How a nanobody holds a helix-and-loop patch on a DUF5615 protein

The target is a DUF5615 domain-containing protein from Terriglobia, and the sequence here may be one domain of it: MKLLFDESLSPRLVLLLRDLFPGSESALRNGLVRAGDRRILDYAAAHDFILVSTDSDFESLARQIPGAKVVILRSCDYPTDVAAEVLRRNAIRIAELRSSQEHLIILDQ
The binder is a nanobody of 115 residues, and the starting design reads: QVQLVESGGALVQPGGSLRLSCAASGFISNIYVMRWYRQAPGKEREWVAGMAYIGGTDSYEDSVKGRFTISRDDARNTVYLQMNSLKPEDTAVYYCNVNTRESYWGQGTQVTVSS

The predicted pose of the binder on its target:
Amino acid sequence: MKLLFDESLSPRLVLLLRDLFPGSESALRNGLVRAGDRRILDYAAAHDFILVSTDSDFESLARQIPGAKVVILRSCDYPTDVAAEVLRRNAIRIAELRSSQEHLIILDQ
Amino acid sequence: QVQLVESGGALVQPGGSLRLSCAASGFISNIYVMRWYRQAPGKEREWVAGMAYIGGTDSYEDSVKGRFTISRDDARNTVYLQMNSLKPEDTAVYYCNVNTRESYWGQGTQVTVSS
């Protein structure tokens, strides 16, 4: 299972989560920073990623698109190590999102 | 119920080409993404290529980039995978996947690349 971290999250998450989420990528390192939110979401879906963001705009967008899958971290100022731990603790829920009819998960610390 | 049926799998020599097809038996509304996966014997199923339905964003796994092309024909309700410069490591059962609110899978088509 692969995650795509948008520009709201540190690219360091790729390395910190390589054991549980191998093949994850950062939008910052893939030149997606100037792309609109819909384009980032479509890129994630085509590449078999689950998009991870702190931006609530993806929550609204995911609800409008049948089949879109998004994980929202509810605090926008997470230290990167805290964001990594929140994702670790919820790895099973995130994996279940791929096979469910749900569009999104909202995670808290 | 709508079914996906893959076809076009064959035995080919290294360097050869194949085009896989994935046809839907009926109408599927609100398609978001179309993908191809493959599974070699004793291995996990792996993602190969994908395309977002609107906008046509296509993406490929690194080992097939430049050799494989995903495409679609909306008039025929068909998704294709053009596979060029085939290698023995491309030997697998290939599955198509169409994602809406639900996920639709085909039964797979066997591709064998061998001398």

Residues are numbered one after another along each chain shown, so the nanobody numbers may differ from antibody schemes. Nothing here was measured: the structures are computed, and so are the outcomes, which rest on how well a model rates each predicted interface.

Where does the binder sit? The site is mostly the target's helical stretch from R38 to H47, with D48 just after it and the loop I65-P66-G67-A68 alongside. K2, R98 and Q101 lie at the margins. In the starting model, the binder's Y32 (CDR1) does the most: it packs on the target's D42, A45, I65, G67 and A68, and hydrogen-bonds to D42 and to the backbone of L41 and D42. V33 packs on A45, and R35 hydrogen-bonds to A45's backbone. From the framework, Y37 packs on and hydrogen-bonds to D48, while W47 packs on H47 and D48. S59 (CDR2) lies against A46 and H47, and T100 (CDR3) pairs backbone to backbone with G67.

Good or bad for binding: M51F+S59T? Both residues are in CDR2. M51 only grazes the target's A46, while S59 packs on A46 and H47. Bad, by a wide margin in the prediction. The model no longer settles on a trustworthy placement, so there are no new contacts to read. Both replacements add bulk, which may crowd this stretch of helix, though the pair doesn't show which one matters. The starting design remains the current lead.

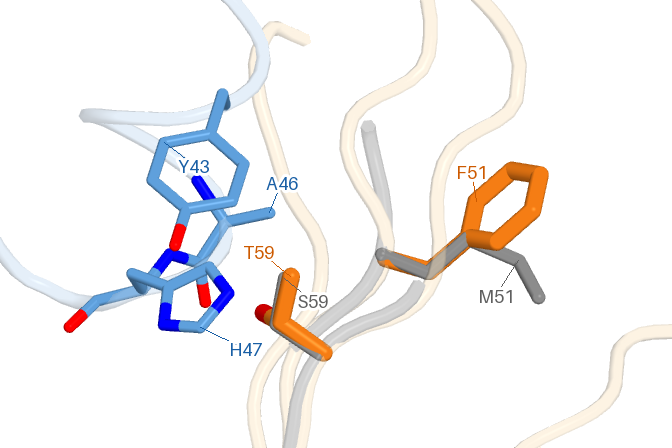
S59T and M51F modelled on the earlier pose, with the old side chains in gray, the new ones in orange and the target's Y43, A46 and H47 in blue. Here and below, any dashes link polar atoms that lie close in one sampled model; the text goes by what most predictions agree on, which may be fewer bonds.

If we swap in the N30S+N99Q variant, does the binder hold onto the target any differently? N30 (CDR1) just brushes the target's P66, and N99 (CDR3) just brushes G67. Yes, it is predicted to hold on better. S30 now packs on P66, and Q99 packs on G67. Glutamine is longer than asparagine, which may help it reach the loop, and serine's smaller size may let it sit closer to the proline. The two mutations came together, so the gain belongs to the pair. This variant becomes the current lead.

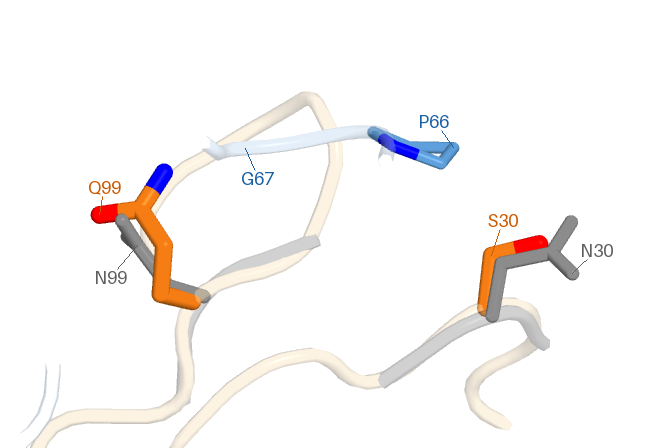
N99Q and N30S beside the target's P66 and G67.

Should I expect Y32T+E102L to boost binding? Y32 is the busy tyrosine described above, with its packing on D42, A45 and the I65-A68 loop and its hydrogen bonds at L41 and D42. E102 (CDR3) makes only a passing contact with Q101. No, expect a steep decline. The predicted complex loses its definition, and neither new side chain has a contact that can be relied on. Threonine keeps a hydroxyl but has no aromatic ring, so it probably can't cover the same surface. E102L may add to the damage. The current lead stays.

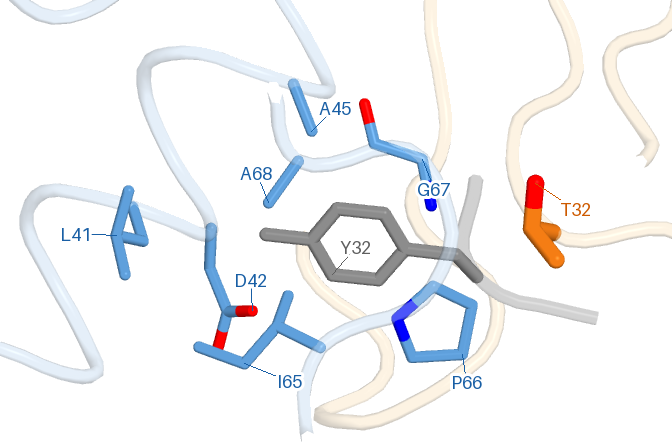
Y32T, with the target's L41, D42, A45, I65, P66, G67 and A68 around it.

I'd be much obliged if you could tell me whether G56D+E102Y improves the affinity of this binder for the target. G56 (CDR2) has no lasting contact with the target, and E102 only skims Q101. No, affinity is predicted to drop sharply, and the modelled pose can't be trusted. These two residues touch so little that their contacts don't explain so large a fall. One mutation adds a negative charge and the other replaces one with a bulky ring, but which of them hurts is unknown. The current lead is unchanged.

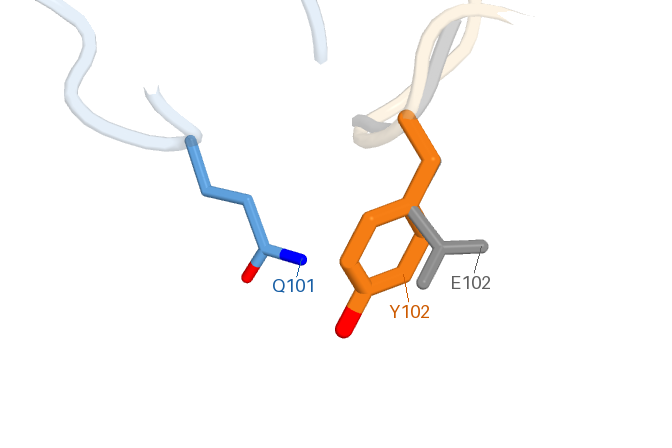
E102Y modelled on the earlier pose, near the target's Q101.

What's the effect of T57V+T100S on binding to the target? T57 (CDR2) barely reaches the target's A46, and T100 has only light contact with P66 and G67. Positive, according to the prediction. V57 now packs on D42 and Y43, while S100 keeps the same light contact that T100 had. Valine is about the size of threonine but less polar, which likely suits packing beside Y43. The contacts point to V57, but T100S was never tried alone, so its share is open. This variant is now the current lead.

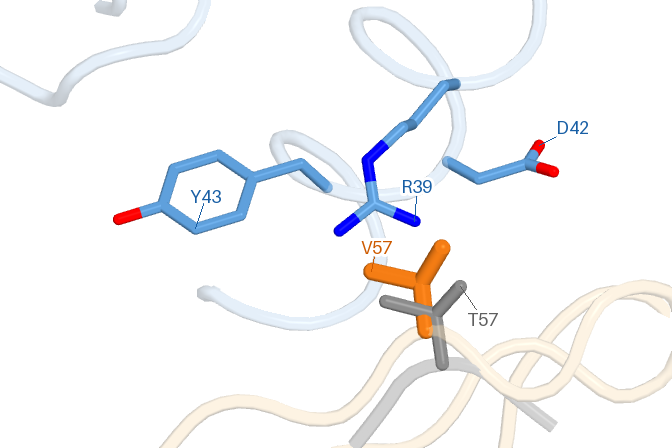
T57V, with the target's R39, D42 and Y43.

True or false: V33A+R101I would cost the binder some of its binding to the target. V33 (CDR1) packs on the target's A45, and R101 (CDR3) lightly touches P66, G67 and Q101. True, a large loss is predicted, and no dependable pose comes out of the model. Alanine is smaller than valine and likely fills the space against A45 less well. R101I also removes a positive charge, so the blame can't be assigned. The variant is set aside.

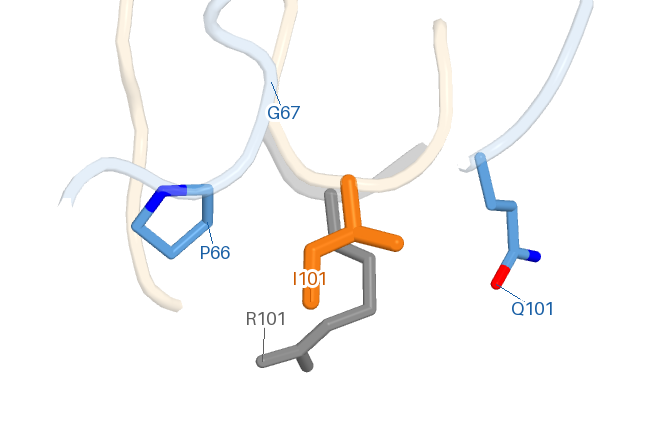
R101I modelled on the earlier pose, near the target's P66, G67 and Q101.

Good or bad for binding: G56S+R101D? G56 again has no steady partner on the target, and R101 still offers only its light touch on P66, G67 and Q101. Bad, and heavily so in the prediction. S56 gains no steady contact, and D101 loses the slight ones that R101 had. Reversing the charge at 101 is a plausible cause, but such faint contacts don't fully account for the size of the drop. The current lead holds its place.

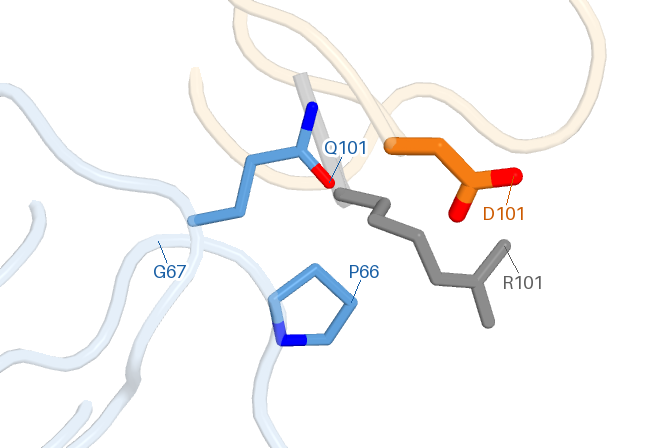
R101D, with the target's P66, G67 and Q101.

If we swap in the R35N+S59K variant, does the binder hold onto the target any differently? R35 (CDR1) hydrogen-bonds to the backbone of A45. In the current lead, S59 packs on H47 and hydrogen-bonds to it. Yes, it is predicted to lose hold, and badly. The model gives no placement worth reading. Asparagine is much shorter than arginine and probably can't make the same reach to A45, while lysine puts a long, charged chain where a small serine fitted. Either could be enough, and this trial can't separate them. The variant is dropped.

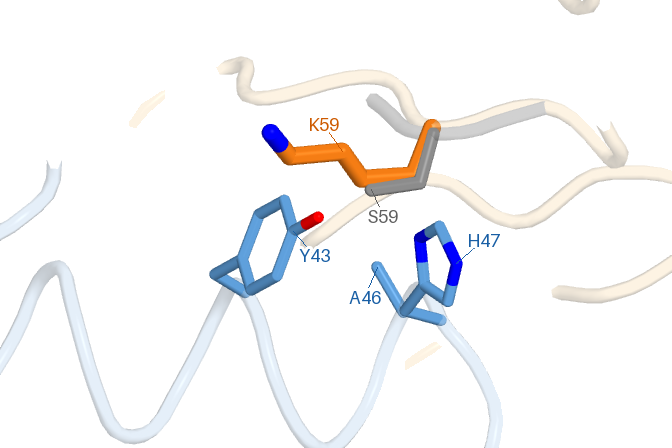
S59K modelled on the earlier pose, near the target's Y43, A46 and H47.

Should I expect Y32D+G50S to boost binding? In the current lead, Y32 still packs on D42, A45, I65, G67 and A68, and hydrogen-bonds to D42 and to L41's backbone. G50 (CDR2) only grazes A46. No, expect a severe decline, with no reliable pose. Aspartate has no ring to lay on the loop, and it brings a negative charge toward the target's own D42, so repulsion is a likely part of the trouble. G50S is a smaller change, but its effect isn't isolated. The current lead stands.

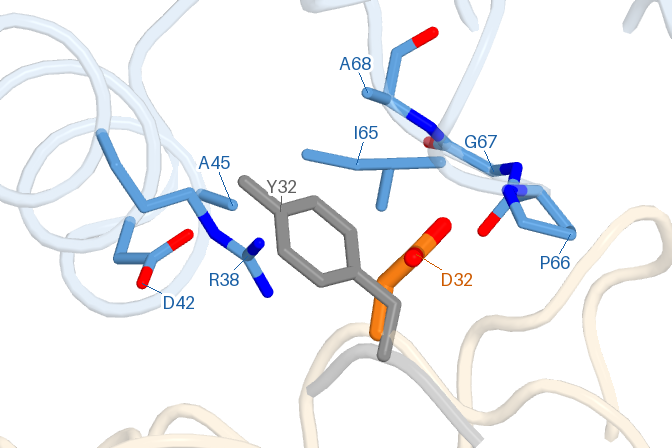
Y32D modelled on the earlier pose, with the target's R38, D42, A45, I65, P66, G67 and A68.

I'd be much obliged if you could tell me whether Y32A+R101L improves the affinity of this binder for the target. Y32 has the same broad set of contacts with the helix and loop, and R101 the same faint ones with P66, G67 and Q101. No, affinity is predicted to fall a long way, and the model can't place the variant with confidence. Alanine has neither the ring nor the hydroxyl, so it likely gives up both the packing and the hydrogen bonds of Y32. R101L may contribute too. Nothing is carried forward.

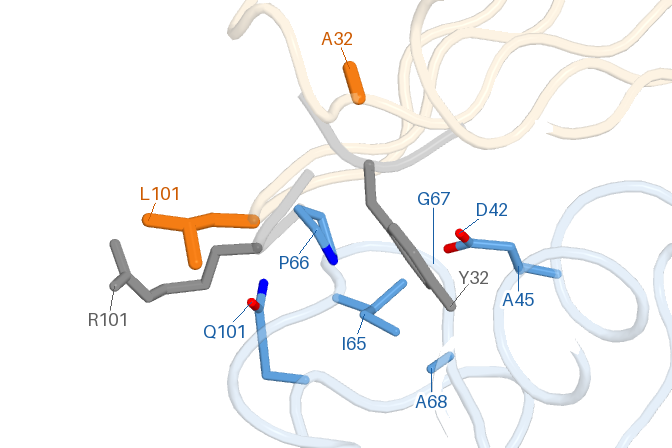
Y32A and R101L, with the target's D42, A45, I65, P66, G67, A68 and Q101.

What's the effect of M51N+A52F on binding to the target? M51 barely meets A46, and its neighbor A52 (CDR2) packs on D42. Negative, and strongly so in the prediction. Here the model puts the binder in a different pose: F52 packs on the target's L20 and P22, away from the original site, and N51 has no steady contact. A large, greasy phenylalanine may favor that other hydrophobic spot over the place beside D42 where a small alanine fitted. M51N could also play a part. The current lead remains.

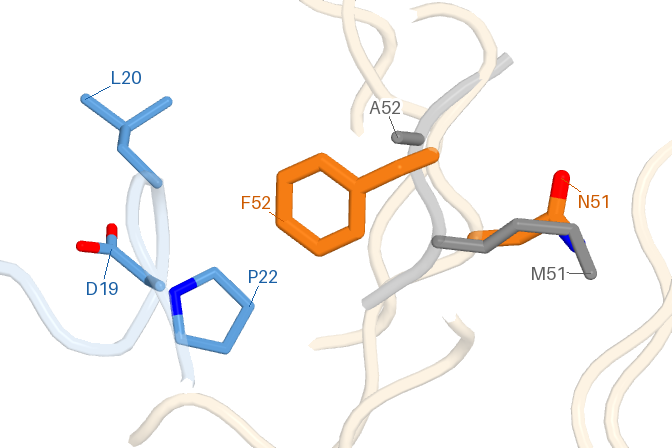
A52F and M51N in the new pose, with the old binder laid over it and the target's D19, L20 and P22 shown.

True or false: Y32H+R35H would cost the binder some of its binding to the target. Both are CDR1 residues with real work to do: Y32 covers D42, A45 and the loop, and R35 hydrogen-bonds to A45's backbone. True, and the predicted loss is large, with no settled pose. Histidine does have an aromatic ring, but a smaller one without tyrosine's hydroxyl, and it is also shorter than arginine. It is likely a poor stand-in at either position, though the two effects can't be told apart. The variant goes no further.

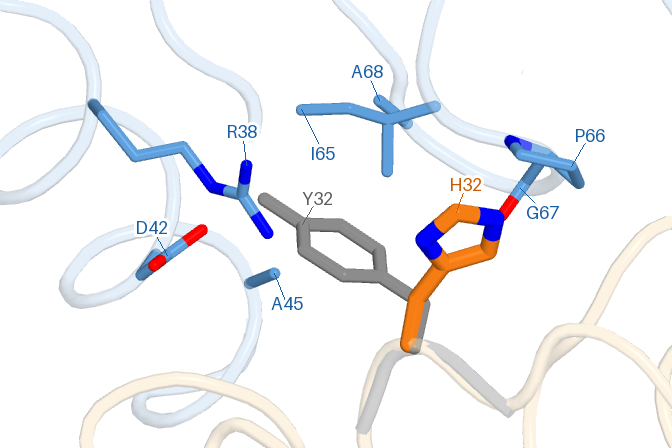
Y32H modelled on the earlier pose, with the target's R38, D42, A45, I65, P66, G67 and A68.

Good or bad for binding: Y32H+G50W? The same histidine replaces Y32 and its wide contact with the target, now with a different partner: G50, which only brushes A46, becomes tryptophan. Bad, again by a large predicted margin and without a dependable pose. Y32H has now failed beside two different partners, which adds to the suspicion against it. Even so, tryptophan is far bulkier than glycine and could do harm unaided. The current lead is kept.

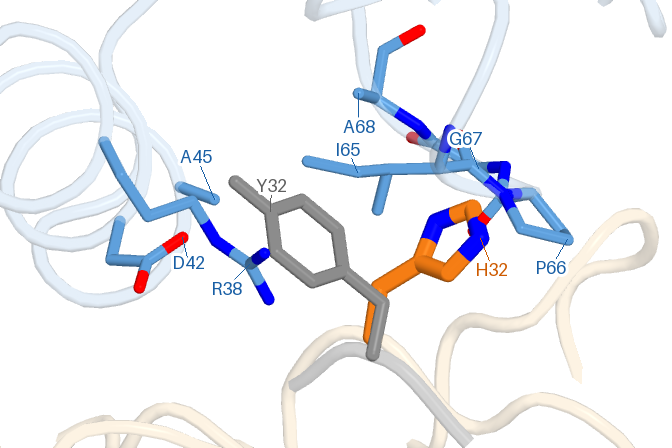
Y32H, here from the variant that also carries G50W, modelled on the earlier pose near the target's R38, D42, A45, I65, P66, G67 and A68.

If we swap in the Y32R+G50R variant, does the binder hold onto the target any differently? Y32's packing and hydrogen bonds are at stake once more, along with G50's slight touch on A46. Yes, it is predicted to lose hold by a wide margin, and no trustworthy contacts remain. One might hope that arginine's positive charge would suit D42, but it has no aromatic ring to cover A45 and the loop, which is probably the greater need. The second arginine, at 50, clouds the reading. The variant is discarded.

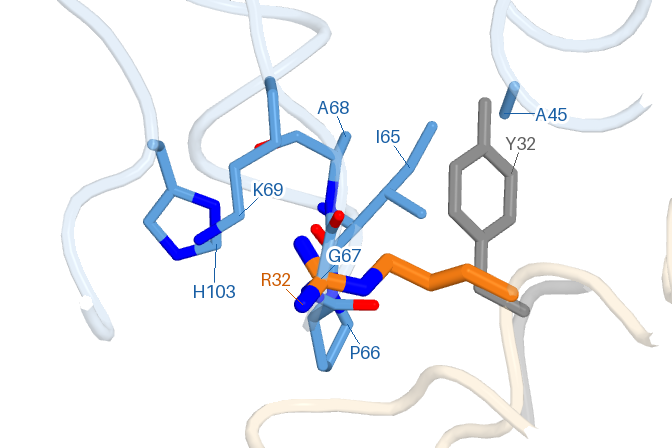
Y32R modelled on the earlier pose, with the target's A45, I65, P66, G67, A68, K69 and H103.

Should I expect S30V+S59D to boost binding? S30, one of the mutations already in the current lead, packs on P66. S59 packs on H47 and hydrogen-bonds to it. No, expect a marked decline, with the pose left uncertain. Both serines are small and polar. Valine gives up the polarity, and aspartate adds size and a negative charge, so either change may spoil a close fit. The trial doesn't say which. The current lead is untouched.

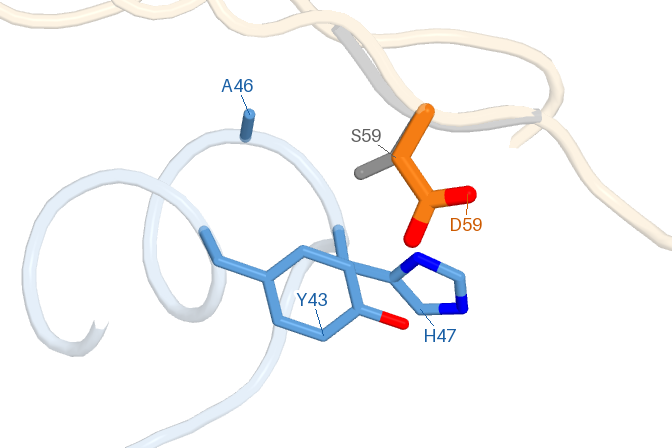
S59D modelled on the earlier pose, near the target's Y43, A46 and H47.

I'd be much obliged if you could tell me whether Y32N+V33W improves the affinity of this binder for the target. Y32 has its usual wide contact, and its neighbor V33 packs on A45. No, affinity is predicted to drop heavily, and the model finds no firm placement. Asparagine is polar but small and has no ring, so it likely can't replace tyrosine. Tryptophan is probably too big for the spot where valine meets A45. With both changed at once, neither can be singled out. The current lead continues.

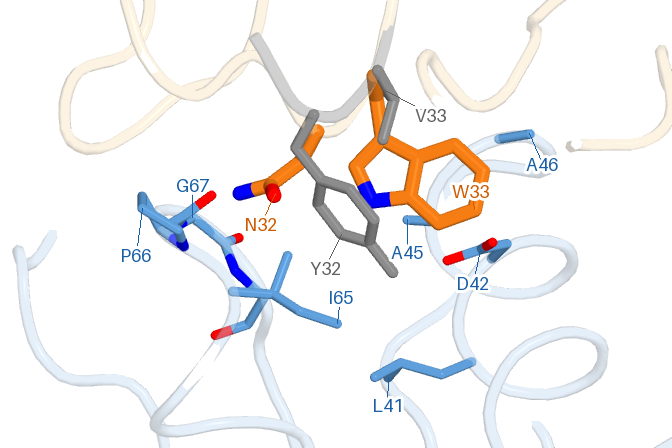
Y32N and V33W modelled on the earlier pose, with the target's L41, D42, A45, A46, I65, P66, G67 and A68.

What's the effect of S30L+G50R on binding to the target? S30 packs on P66, and G50 barely contacts A46. Negative, with a large predicted loss and no pose to rely on. Leucine might seem a natural partner for proline, but it is bulkier than serine and may not fit so close to the loop. G50R, which puts a long charged chain in place of no side chain at all, is an equally good suspect. The variant isn't adopted.

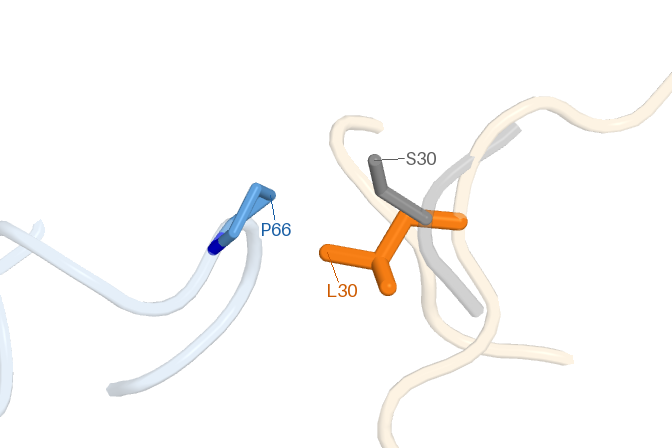
S30L modelled on the earlier pose, beside the target's P66.

True or false: R35I+V57Y would cost the binder some of its binding to the target. R35 hydrogen-bonds to A45's backbone, and V57, which came in with an earlier mutation, packs on D42 and Y43. True, the predicted loss is large, and the pose is no longer dependable. Isoleucine's side chain can't form hydrogen bonds, so R35's link to A45 must go. Tyrosine at 57 may also be too large for valine's place, but that remains untested by itself. The current lead survives.

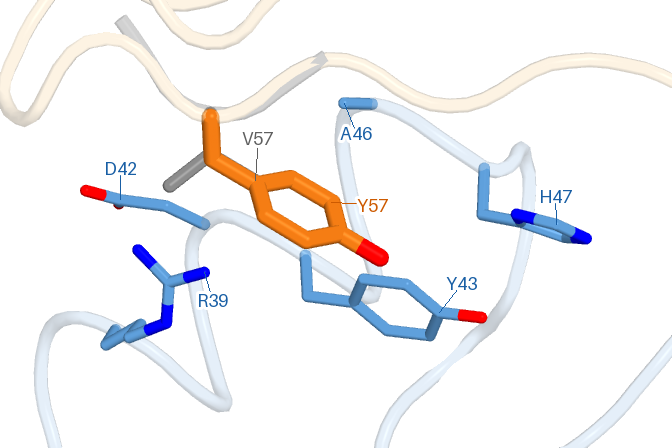
V57Y modelled on the earlier pose, with the target's R39, D42, Y43, A46 and H47.

Good or bad for binding: V33A+G56D? V33 packs on A45, and G56 has no steady contact with the target. Bad, by a large predicted margin, and the model offers no firm pose. V33A has now done poorly with two different partners, which fits the idea that alanine is too small to pack well on A45. G56D was also in an earlier failed pair, however, so the doubt is shared. The current lead is not replaced.

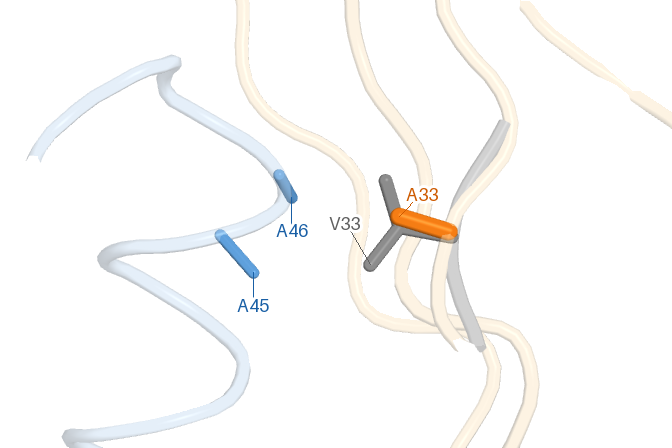
V33A modelled on the earlier pose, with the target's A45 and A46.

The overall best is therefore the variant with N30S, N99Q, T57V and T100S, predicted to bind far better than the starting design, with moderate confidence in its interface: QVQLVESGGALVQPGGSLRLSCAASGFISSIYVMRWYRQAPGKEREWVAGMAYIGGVDSYEDSVKGRFTISRDDARNTVYLQMNSLKPEDTAVYYCNVQSRESYWGQGTQVTVSS

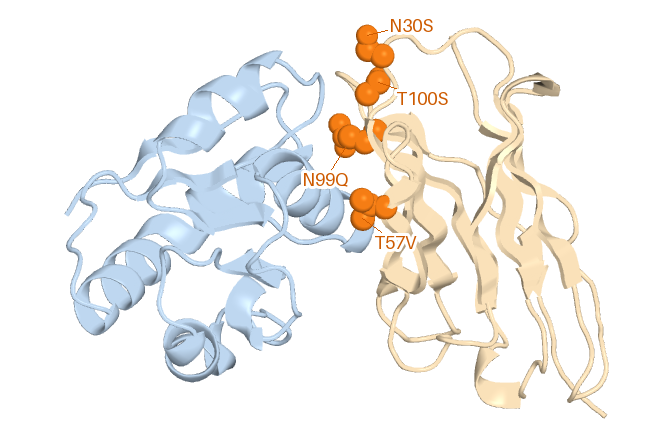
The whole final complex, with the target in pale blue, the binder in pale orange and the side chains that differ from the start as orange spheres.

What does this target want from a binder? The predictions favor a large aromatic residue with a hydroxyl at 32, spread over D42, A45 and the I65-A68 loop. Threonine, aspartate, alanine, histidine, arginine and asparagine all did far worse there, though always alongside a second mutation. At 33 they favor valine's middling size against A45, since alanine and tryptophan both fell in pairs. At 35 they favor arginine, whose hydrogen bond to A45's backbone was lost with asparagine, histidine or isoleucine. Y37 and W47, which hold D48 and the end of the helix, were never varied and are best kept.

Around these, the predictions favor small or modest side chains: serine at 30 by P66, valine at 57 by D42 and Y43, serine at 59 by H47, and alanine at 52 by D42. Glutamine at 99 suits G67. They caution against bulk or added charge at 50, 56 and 59, and against losing the arginine at 101, but those warnings are weaker because every such change came with another. The general lesson is to keep the tyrosine and its close neighbors in CDR1, and to look for gains at the edges, where a residue that only brushes the target can be changed to one that packs.